# Design review: a minibinder for a Gelechioidea fatty-acid binding protein

The target is a protein from Gelechioidea with a cytosolic fatty-acid binding domain, and the binder is a 64-residue minibinder. All structures and outcomes here come from computational prediction, with no experiment to confirm them.

Target sequence: MSYLGKEYHLESQENFEAFLDTFGPDAPEAFKKAMLNQKAFLKLVKNGDSYTLYTNSVDNTTKELTFKSGVEFDEQLRGNACKTTITVDGNVVTQVQKFDNGVVMTIKREFTDNQLVATITMSQWDGVAKRIYKA

Starting design: MEIRPVVLESDAELERLLRARSREAREAARRGEDLELLYLVRLDGETVFYYFTARGVKAFIPVN

This is the structural model for those sequences.
């Protein structure tokens, strides 16, 4: 409850470069550098029985994603279409993306008053990446 | 390598961009140049990196 509507700003990350390397050997260094240096922000807002997740792109424009907890929806990500479910359970928000090639990516977001820990896992990858935000 | 941001308003604009930049990279290769182009494209509320080389185009989705 107290975390809803708060802005969280990326402070540190762990093993995120290794996660980016899973995009394949052809991923350009400029893309990986942009993602590693991103001043990411995140805010989750509740509107009735719906939620809106606010994030930013590397060009600092804001992305809005509106969803209902536990209800699967289609994301149309040019060349990477997926089915996404975001589940809100107290202070834990879990995003699961199932891609057409069988890959499943999971982002588990744990909110406190002053911190957000996002844990990233992916099927077929043995690692775990974390992004740590402060309010 | 420079990230080139662009805002598009339609799928047709995206198709034109993909075609034109892919042609540019292939033409450069015929001249012996190893041209690489990286665009950050915003369309329909989504932001995607498109990376062009003589071998084609690849898309990379930003992750938060």
């Amino acid at each position: 409850m107290s975390y809803l509507g708060k802005e969280y700003h990326l402070e540190s990350q762990e093993n995120f470069e290794a996660f980016l390397d899973t995009f394949g050997p052809d991923a350009p260094e400029a893309f990986k550098k942009a993602m590693l240096n991103q001043k990411a922000f995140l805010k989750l807002v509740k509107n009735g029985d719906s939620y809106t997740l606010y994030t930013n792109s590397v060009d600092n424009t804001t992305k809005e994603l509106t969803f209902k907890s536990g209800v699967e929806f289609d994301e149309q990500l040019r060349g990477n279409a997926c089915k996404t479910t975001i589940t809100v359970d107290g202070n834990v928000v879990t995003q699961v993306q199932k891609f057409d090639n069988g890959v499943v990516m999971t982002i588990k977001r744990e909110f406190t008053d002053n911190q957000l820990v996002a844990t990233i896992t992916m099927s077929q990858w043995d690692g775990v990446a974390k992004r740590i935000y402060k309010a | 390598m420079e990230i080139r941001p662009v805002v598009l308003e339609s799928d047709a604009e995206l198709e034109r961009l993909l075609r034109a930049r892919s042609r540019e990279a292939r033409e450069a290769a015929r001249r012996g140049e190893d041209l690489e182009l990286l665009y950050l494209v915003r369309l329909d509320g989504e932001t995607v990196f498109y990376y062009f080389t003589a071998r084609g185009v690849k898309a990379f989705i930003p992750v938060n």

The binder meets the target mainly through its second, third and fourth strands and its C-terminal tail. Binder L38, F49, Y51 and F60 gather around target P28 and F31, with L40 and F49 against target V58. Binder D11, L43 and V48 meet target R78, while binder R42, E46 and T47 make polar contacts with target T61, K63 and S57. The tail reaches target F19, M35 and T55.

Each mutant is made from the best design so far and compared with it. Changes always refer to binder residues.

## L40->V and F49->L

Together, L40->V and F49->L are predicted to weaken binding severely. In the starting design, L40 on strand 2 lies against target V58 and D59, and F49 on strand 3 bridges target F31 and V58. The mutant has no reliable docked arrangement, so its contacts cannot be read. Shrinking both side chains may leave V58 poorly covered, but their effects cannot be separated. Neither change is kept.

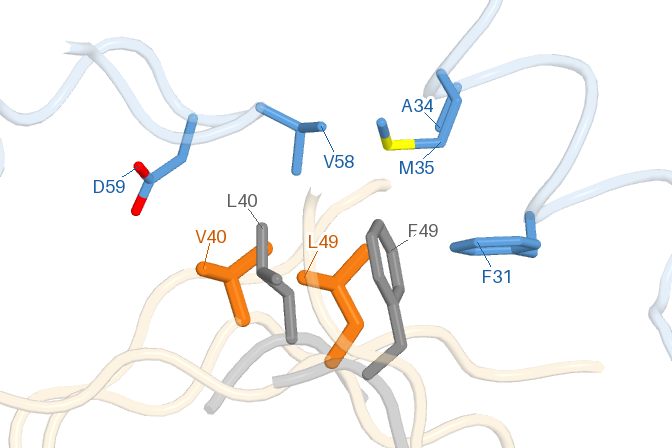
L40->V and F49->L beside target F31, V58 and D59, with old side chains in gray, new ones in orange and target residues in blue. Here and below, any dashes link polar atoms that lie close in one sampled model; the text goes by what most predictions agree on, which may be fewer bonds.

## Y51->R

The Y51->R mutant shows a predicted loss of affinity and is dropped. Y51 on strand 3 rests on target P28. Arginine keeps that contact and adds a salt bridge to target D26, which binder F60 now touches too. However, binder L38 comes away from target A30 and F31. An exposed salt bridge probably does not repay the lost nonpolar packing.

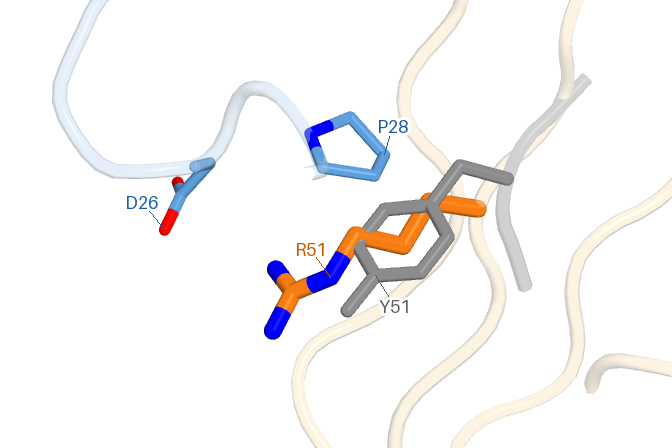
Y51->R with target D26 and P28.

## E46->R

Against the best design so far, the predicted binding of E46->R is about equivalent. On strand 3, the glutamate pairs with target K63 and touches target L77. Arginine gives up the salt bridge, stays on L77, and lies along target Q76, hydrogen-bonding to its backbone. Target R78 gains binder L18 but loses its salt bridge to binder D11, and binder R42 and T47 lose some packing. The position appears able to use either charge, and E46 stays.

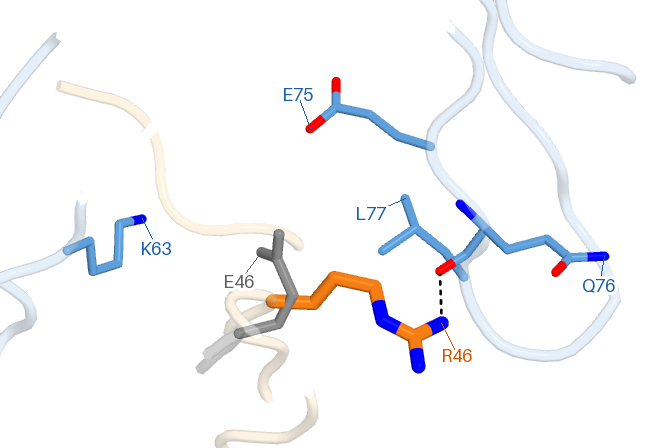
E46->R among target K63, E75, Q76 and L77.

## Y51->W and N64->S

Combining Y51->W with N64->S weakens predicted binding. Tryptophan covers target P28 and extends to target D26, while binder K58 loses its packing there. At the C-terminus, serine still touches target T55 and keeps the backbone hydrogen bond to target R109, but lacks asparagine's bonds to target Q38, T55 and N56. Either crowding near D26 or the missing bonds could be responsible. The pair is discarded.

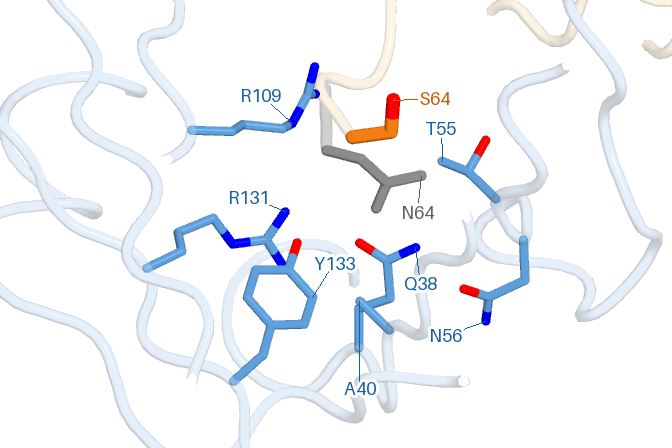
N64->S near target Q38, T55, N56 and R109.

## F60->Y

F60->Y brings a predicted gain in affinity. This strand 4 ring sits among target F23, A27, P28 and F31. Tyrosine preserves all of that packing and adds a hydrogen bond to the backbone of A27. The likely benefit is that its hydroxyl finds a polar partner without displacing the ring from its hydrophobic surroundings. This mutant becomes the best design so far.

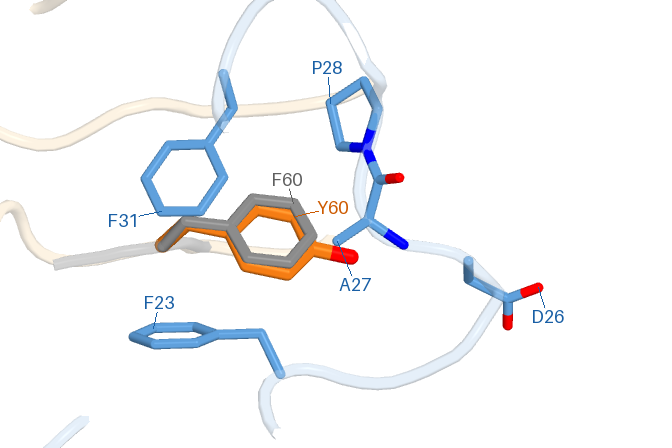
F60->Y with target F23, D26, A27, P28 and F31.

## I3->N and T47->V

The mutant carrying I3->N and T47->V is predicted to bind worse and is set aside. I3, in the N-terminal loop, touches target A30, whereas asparagine finds no lasting partner. On strand 3, valine fills threonine's place against target S57 but has no hydroxyl to hydrogen-bond with it. The salt bridge from binder K58 to target D26 also goes, as does an unfavorable approach of binder E46 to target E75. Each change removes an interaction, so either may contribute.

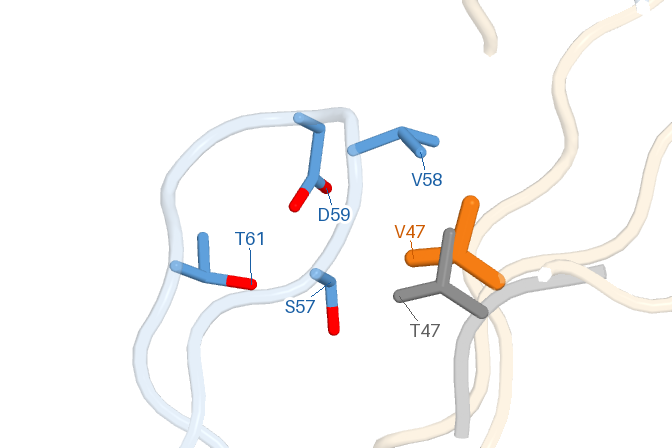
T47->V beside target S57, V58, D59 and T61.

## Y60->R

Y60->R is predicted to weaken binding drastically, and no dependable complex emerges. The change removes the ring lodged among target F23, A27, P28 and F31, along with its hydroxyl. A flexible, charged side chain is probably a poor filler for this largely nonpolar site, even with target D26 nearby. Y60 stays.

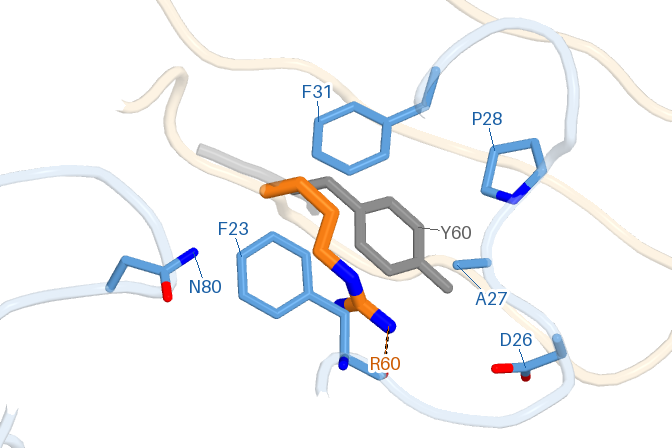
Y60->R with target F23, D26, A27, P28 and F31.

## I3->V

For I3->V, the prediction is a loss of affinity. Valine still touches target A30, and binder F49 gains a contact with target A34, so the contacts do not explain the result. Isoleucine's extra carbon may improve the fit of the N-terminal loop, and I3 is retained.

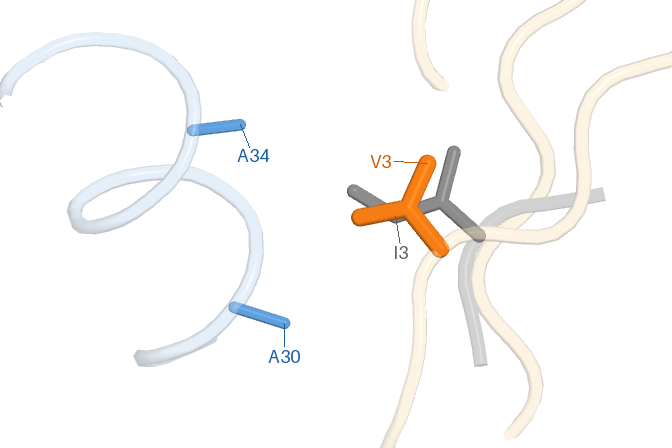
I3->V near target A30 and A34.

## R42->S and Y60->F

With R42->S and Y60->F, predicted binding is worse than in the best design so far. On strand 2, serine trades arginine's packing on target T61 for a hydrogen bond to target D59. Phenylalanine keeps the ring contacts at position 60 but forfeits the bond to target A27, and binder V48 leaves target R78. Undoing the favorable F60->Y plausibly explains some of the loss, leaving the effect of serine uncertain. Neither is adopted.

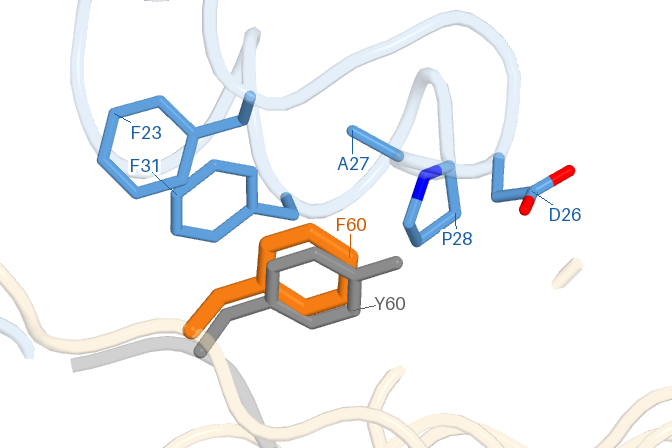
Y60->F with target F23, D26, A27, P28 and F31.

## N64->S

On its own, N64->S leaves predicted binding essentially unchanged. The terminal residue stays against target T55 but loses its hydrogen bond there, and its backbone switches from target R109 to target R131 and Y133. The terminus seems to have interchangeable polar partners. This points toward tryptophan as the liability in the earlier pairing with Y51->W, although that mutant still had F60. N64 remains.

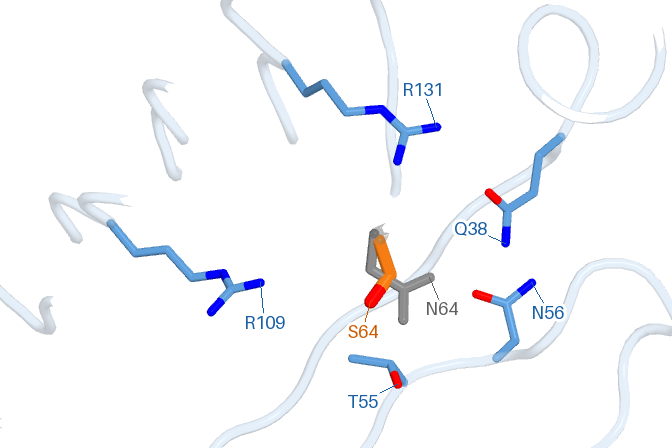
N64->S among target Q38, T55, N56, R109 and R131.

## L40->A and I61->V

L40->A with I61->V gives roughly equal predicted affinity and is not carried forward. Alanine no longer reaches target V58, while valine in the tail keeps isoleucine's contacts with target L77 and N80. Binder E46 gains packing on target K63 and binder R55 pairs with target D26, though binder T47 loses packing on target S57. These shifts may offset one another. Leucine's contact with V58 appears dispensable here, which casts suspicion on F49->L in the first mutant.

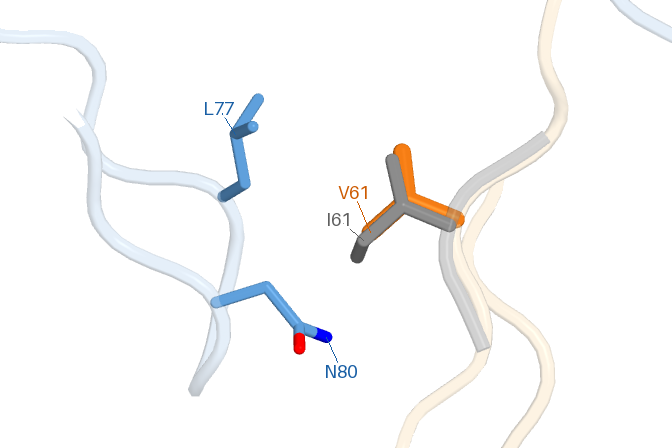
I61->V beside target L77 and N80.

## V48->T

The V48->T mutant is judged equivalent in predicted binding. Threonine has much the same shape as valine and lies against target R78 from strand 3 just as valine does. Its hydroxyl gains no hydrogen bond to the target, so the added polarity seems tolerated but unrewarded. V48 is left in place.

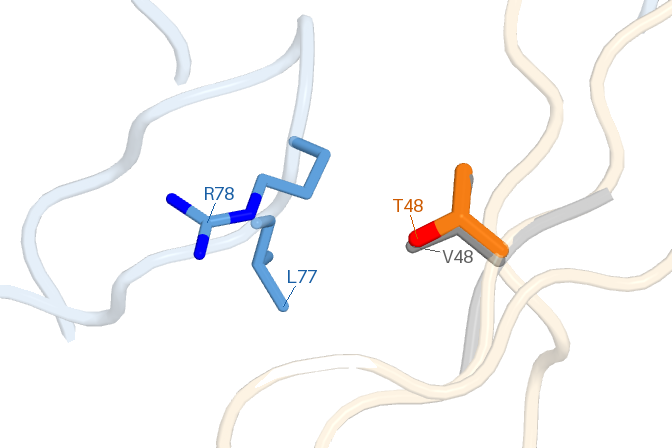
V48->T beside target L77 and R78.

## Y51->H and A59->P

Y51->H and A59->P together strengthen predicted binding. Histidine keeps a ring on target P28 with less bulk. On strand 4, alanine only grazes target R78 and N80, whereas proline settles against target G79, and binder V48 loses its packing on R78. Proline may fit closely against the glycine while stiffening the binder's backbone, but neither change is tested alone. Both enter the best design so far.

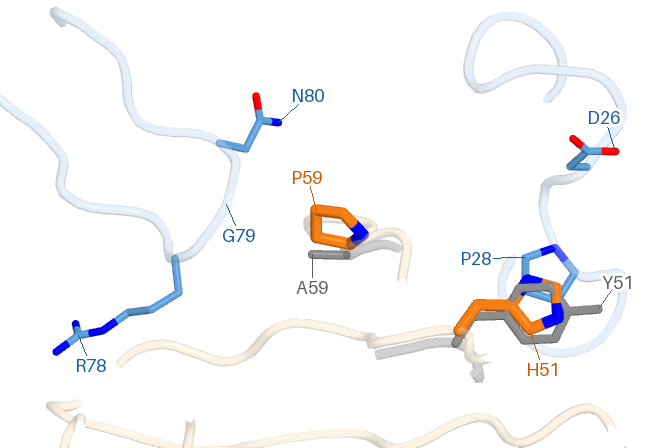
Y51->H and A59->P with target D26, P28, R78, G79 and N80.

## L40->I

L40->I lowers predicted affinity and is dropped. Isoleucine fails to hold leucine's contact with target V58, and binder I3 and L38 both leave target A30. New contacts, from binder E46 to target K63 and from binder H51 to the backbone of target D26, apparently do not compensate. Since alanine also lost V58 with no net cost in its mutant, the trouble may be branching near the backbone that unsettles neighboring residues. Valine, used in the first mutant, shares that shape.

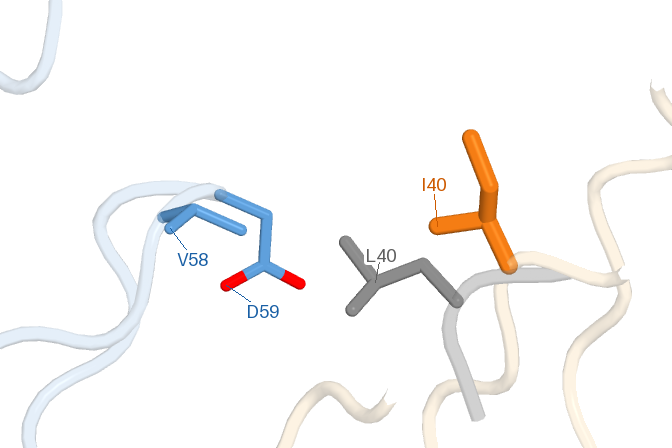
L40->I beside target V58 and D59.

## V48->M and I61->M

The mutant with V48->M and I61->M is predicted to bind better, and it becomes the best design so far. Position 48 stays marginal, brushing target N80 instead of R78. At position 61, methionine keeps N80 and exchanges target L77 for target F99. A long, flexible, sulfur-containing side chain suits an aromatic neighbor, making M61 the more plausible contributor, although the changes are only tested together.

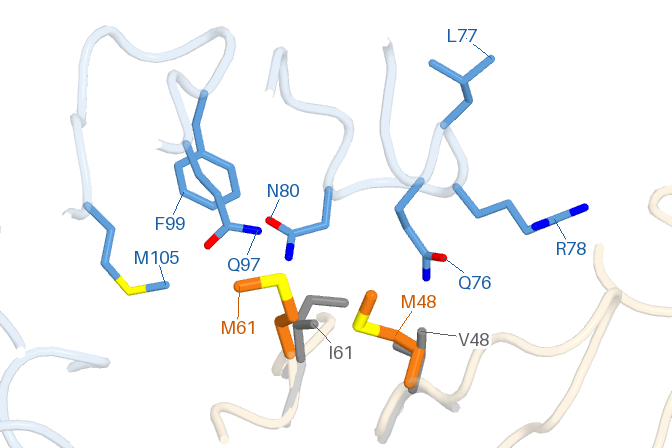
V48->M and I61->M with target L77, R78, N80 and F99.

## F49->Y and Y50->R

F49->Y with Y50->R is predicted to weaken binding sharply, leaving no trustworthy binding mode. Beforehand, these strand 3 neighbors serve different parts of the target: F49 lies against F31 and V58, and Y50 hydrogen-bonds to the backbone of R78. The changes could force a hydroxyl into a nonpolar contact and bring a positive charge close to R78. Either might be enough, and both are discarded.

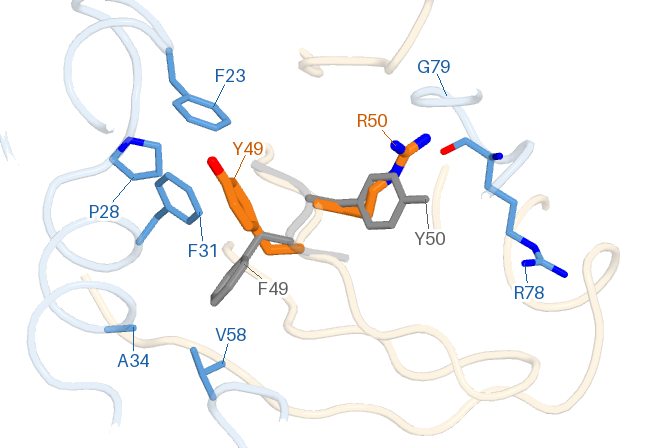
F49->Y and Y50->R, laid onto the earlier design's pose, with target F31, V58, R78 and G79.

## R4->E

R4->E leaves predicted affinity about level. Neither side chain on strand 1 makes a persistent contact with the target, which probably explains why reversing the charge matters so little. Binder R42 gains a hydrogen bond to target S57 without evident benefit, and R4 stays.

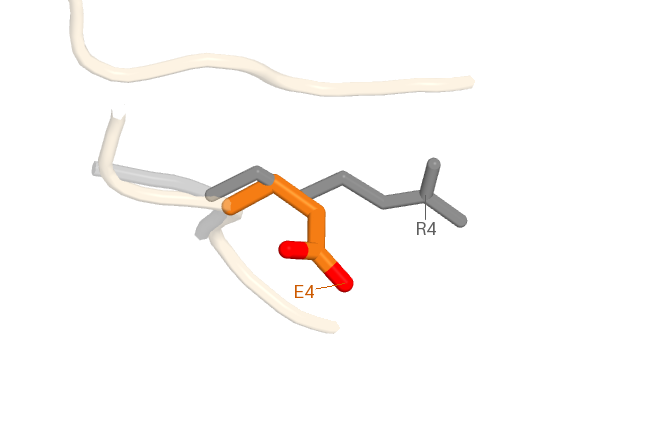
R4->E, with no target residue close enough to be drawn.

## The final design

The best design overall carries V48->M, Y51->H, A59->P, F60->Y and I61->M. It is predicted to bind far better than the start, with a confidently modelled interface.

Final sequence: MEIRPVVLESDAELERLLRARSREAREAARRGEDLELLYLVRLDGETMFYHFTARGVKPYMPVN

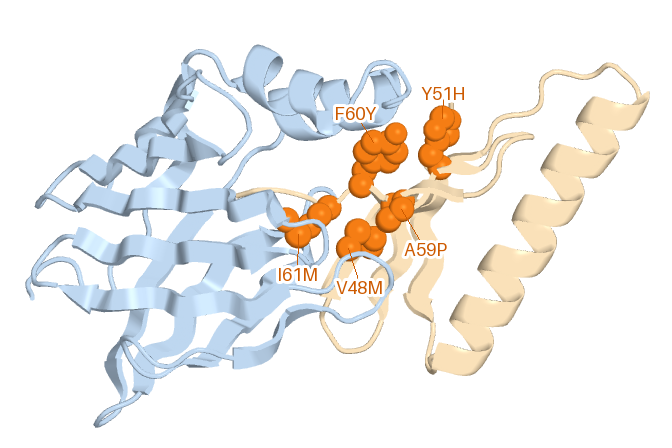
The final complex, with the target in pale blue, the binder in pale orange and side chains that differ from the start as orange spheres.

## What the predictions favor at this target

The predictions favor aromatic and aliphatic cover over target F23, A27, P28, A30 and F31. The clearest preference is at binder position 60, where tyrosine both packs and bonds to the backbone of A27. Binder L38 and I3 complete the cover around A30, and isoleucine is preferred to valine at position 3. F49, between target F31 and V58, is worth preserving along with Y50, although the evidence comes only from paired changes.

A modest ring at binder position 51 suits target P28. Proline at position 59 against target G79 and methionine at position 61 against target F99 each belong to a favorable pair, so they are best carried with their partners, H51 and M48. Binder positions 4, 46 and 64 tolerate the alternatives tried, as position 48 does threonine.

The predictions argue against arginine at binder positions 51 and 60, isoleucine at 40, and probably tryptophan at 51. Above all, they favor keeping the nonpolar packing around target P28, A30 and F31 intact, even when giving it up would add a salt bridge or hydrogen bond at the edge.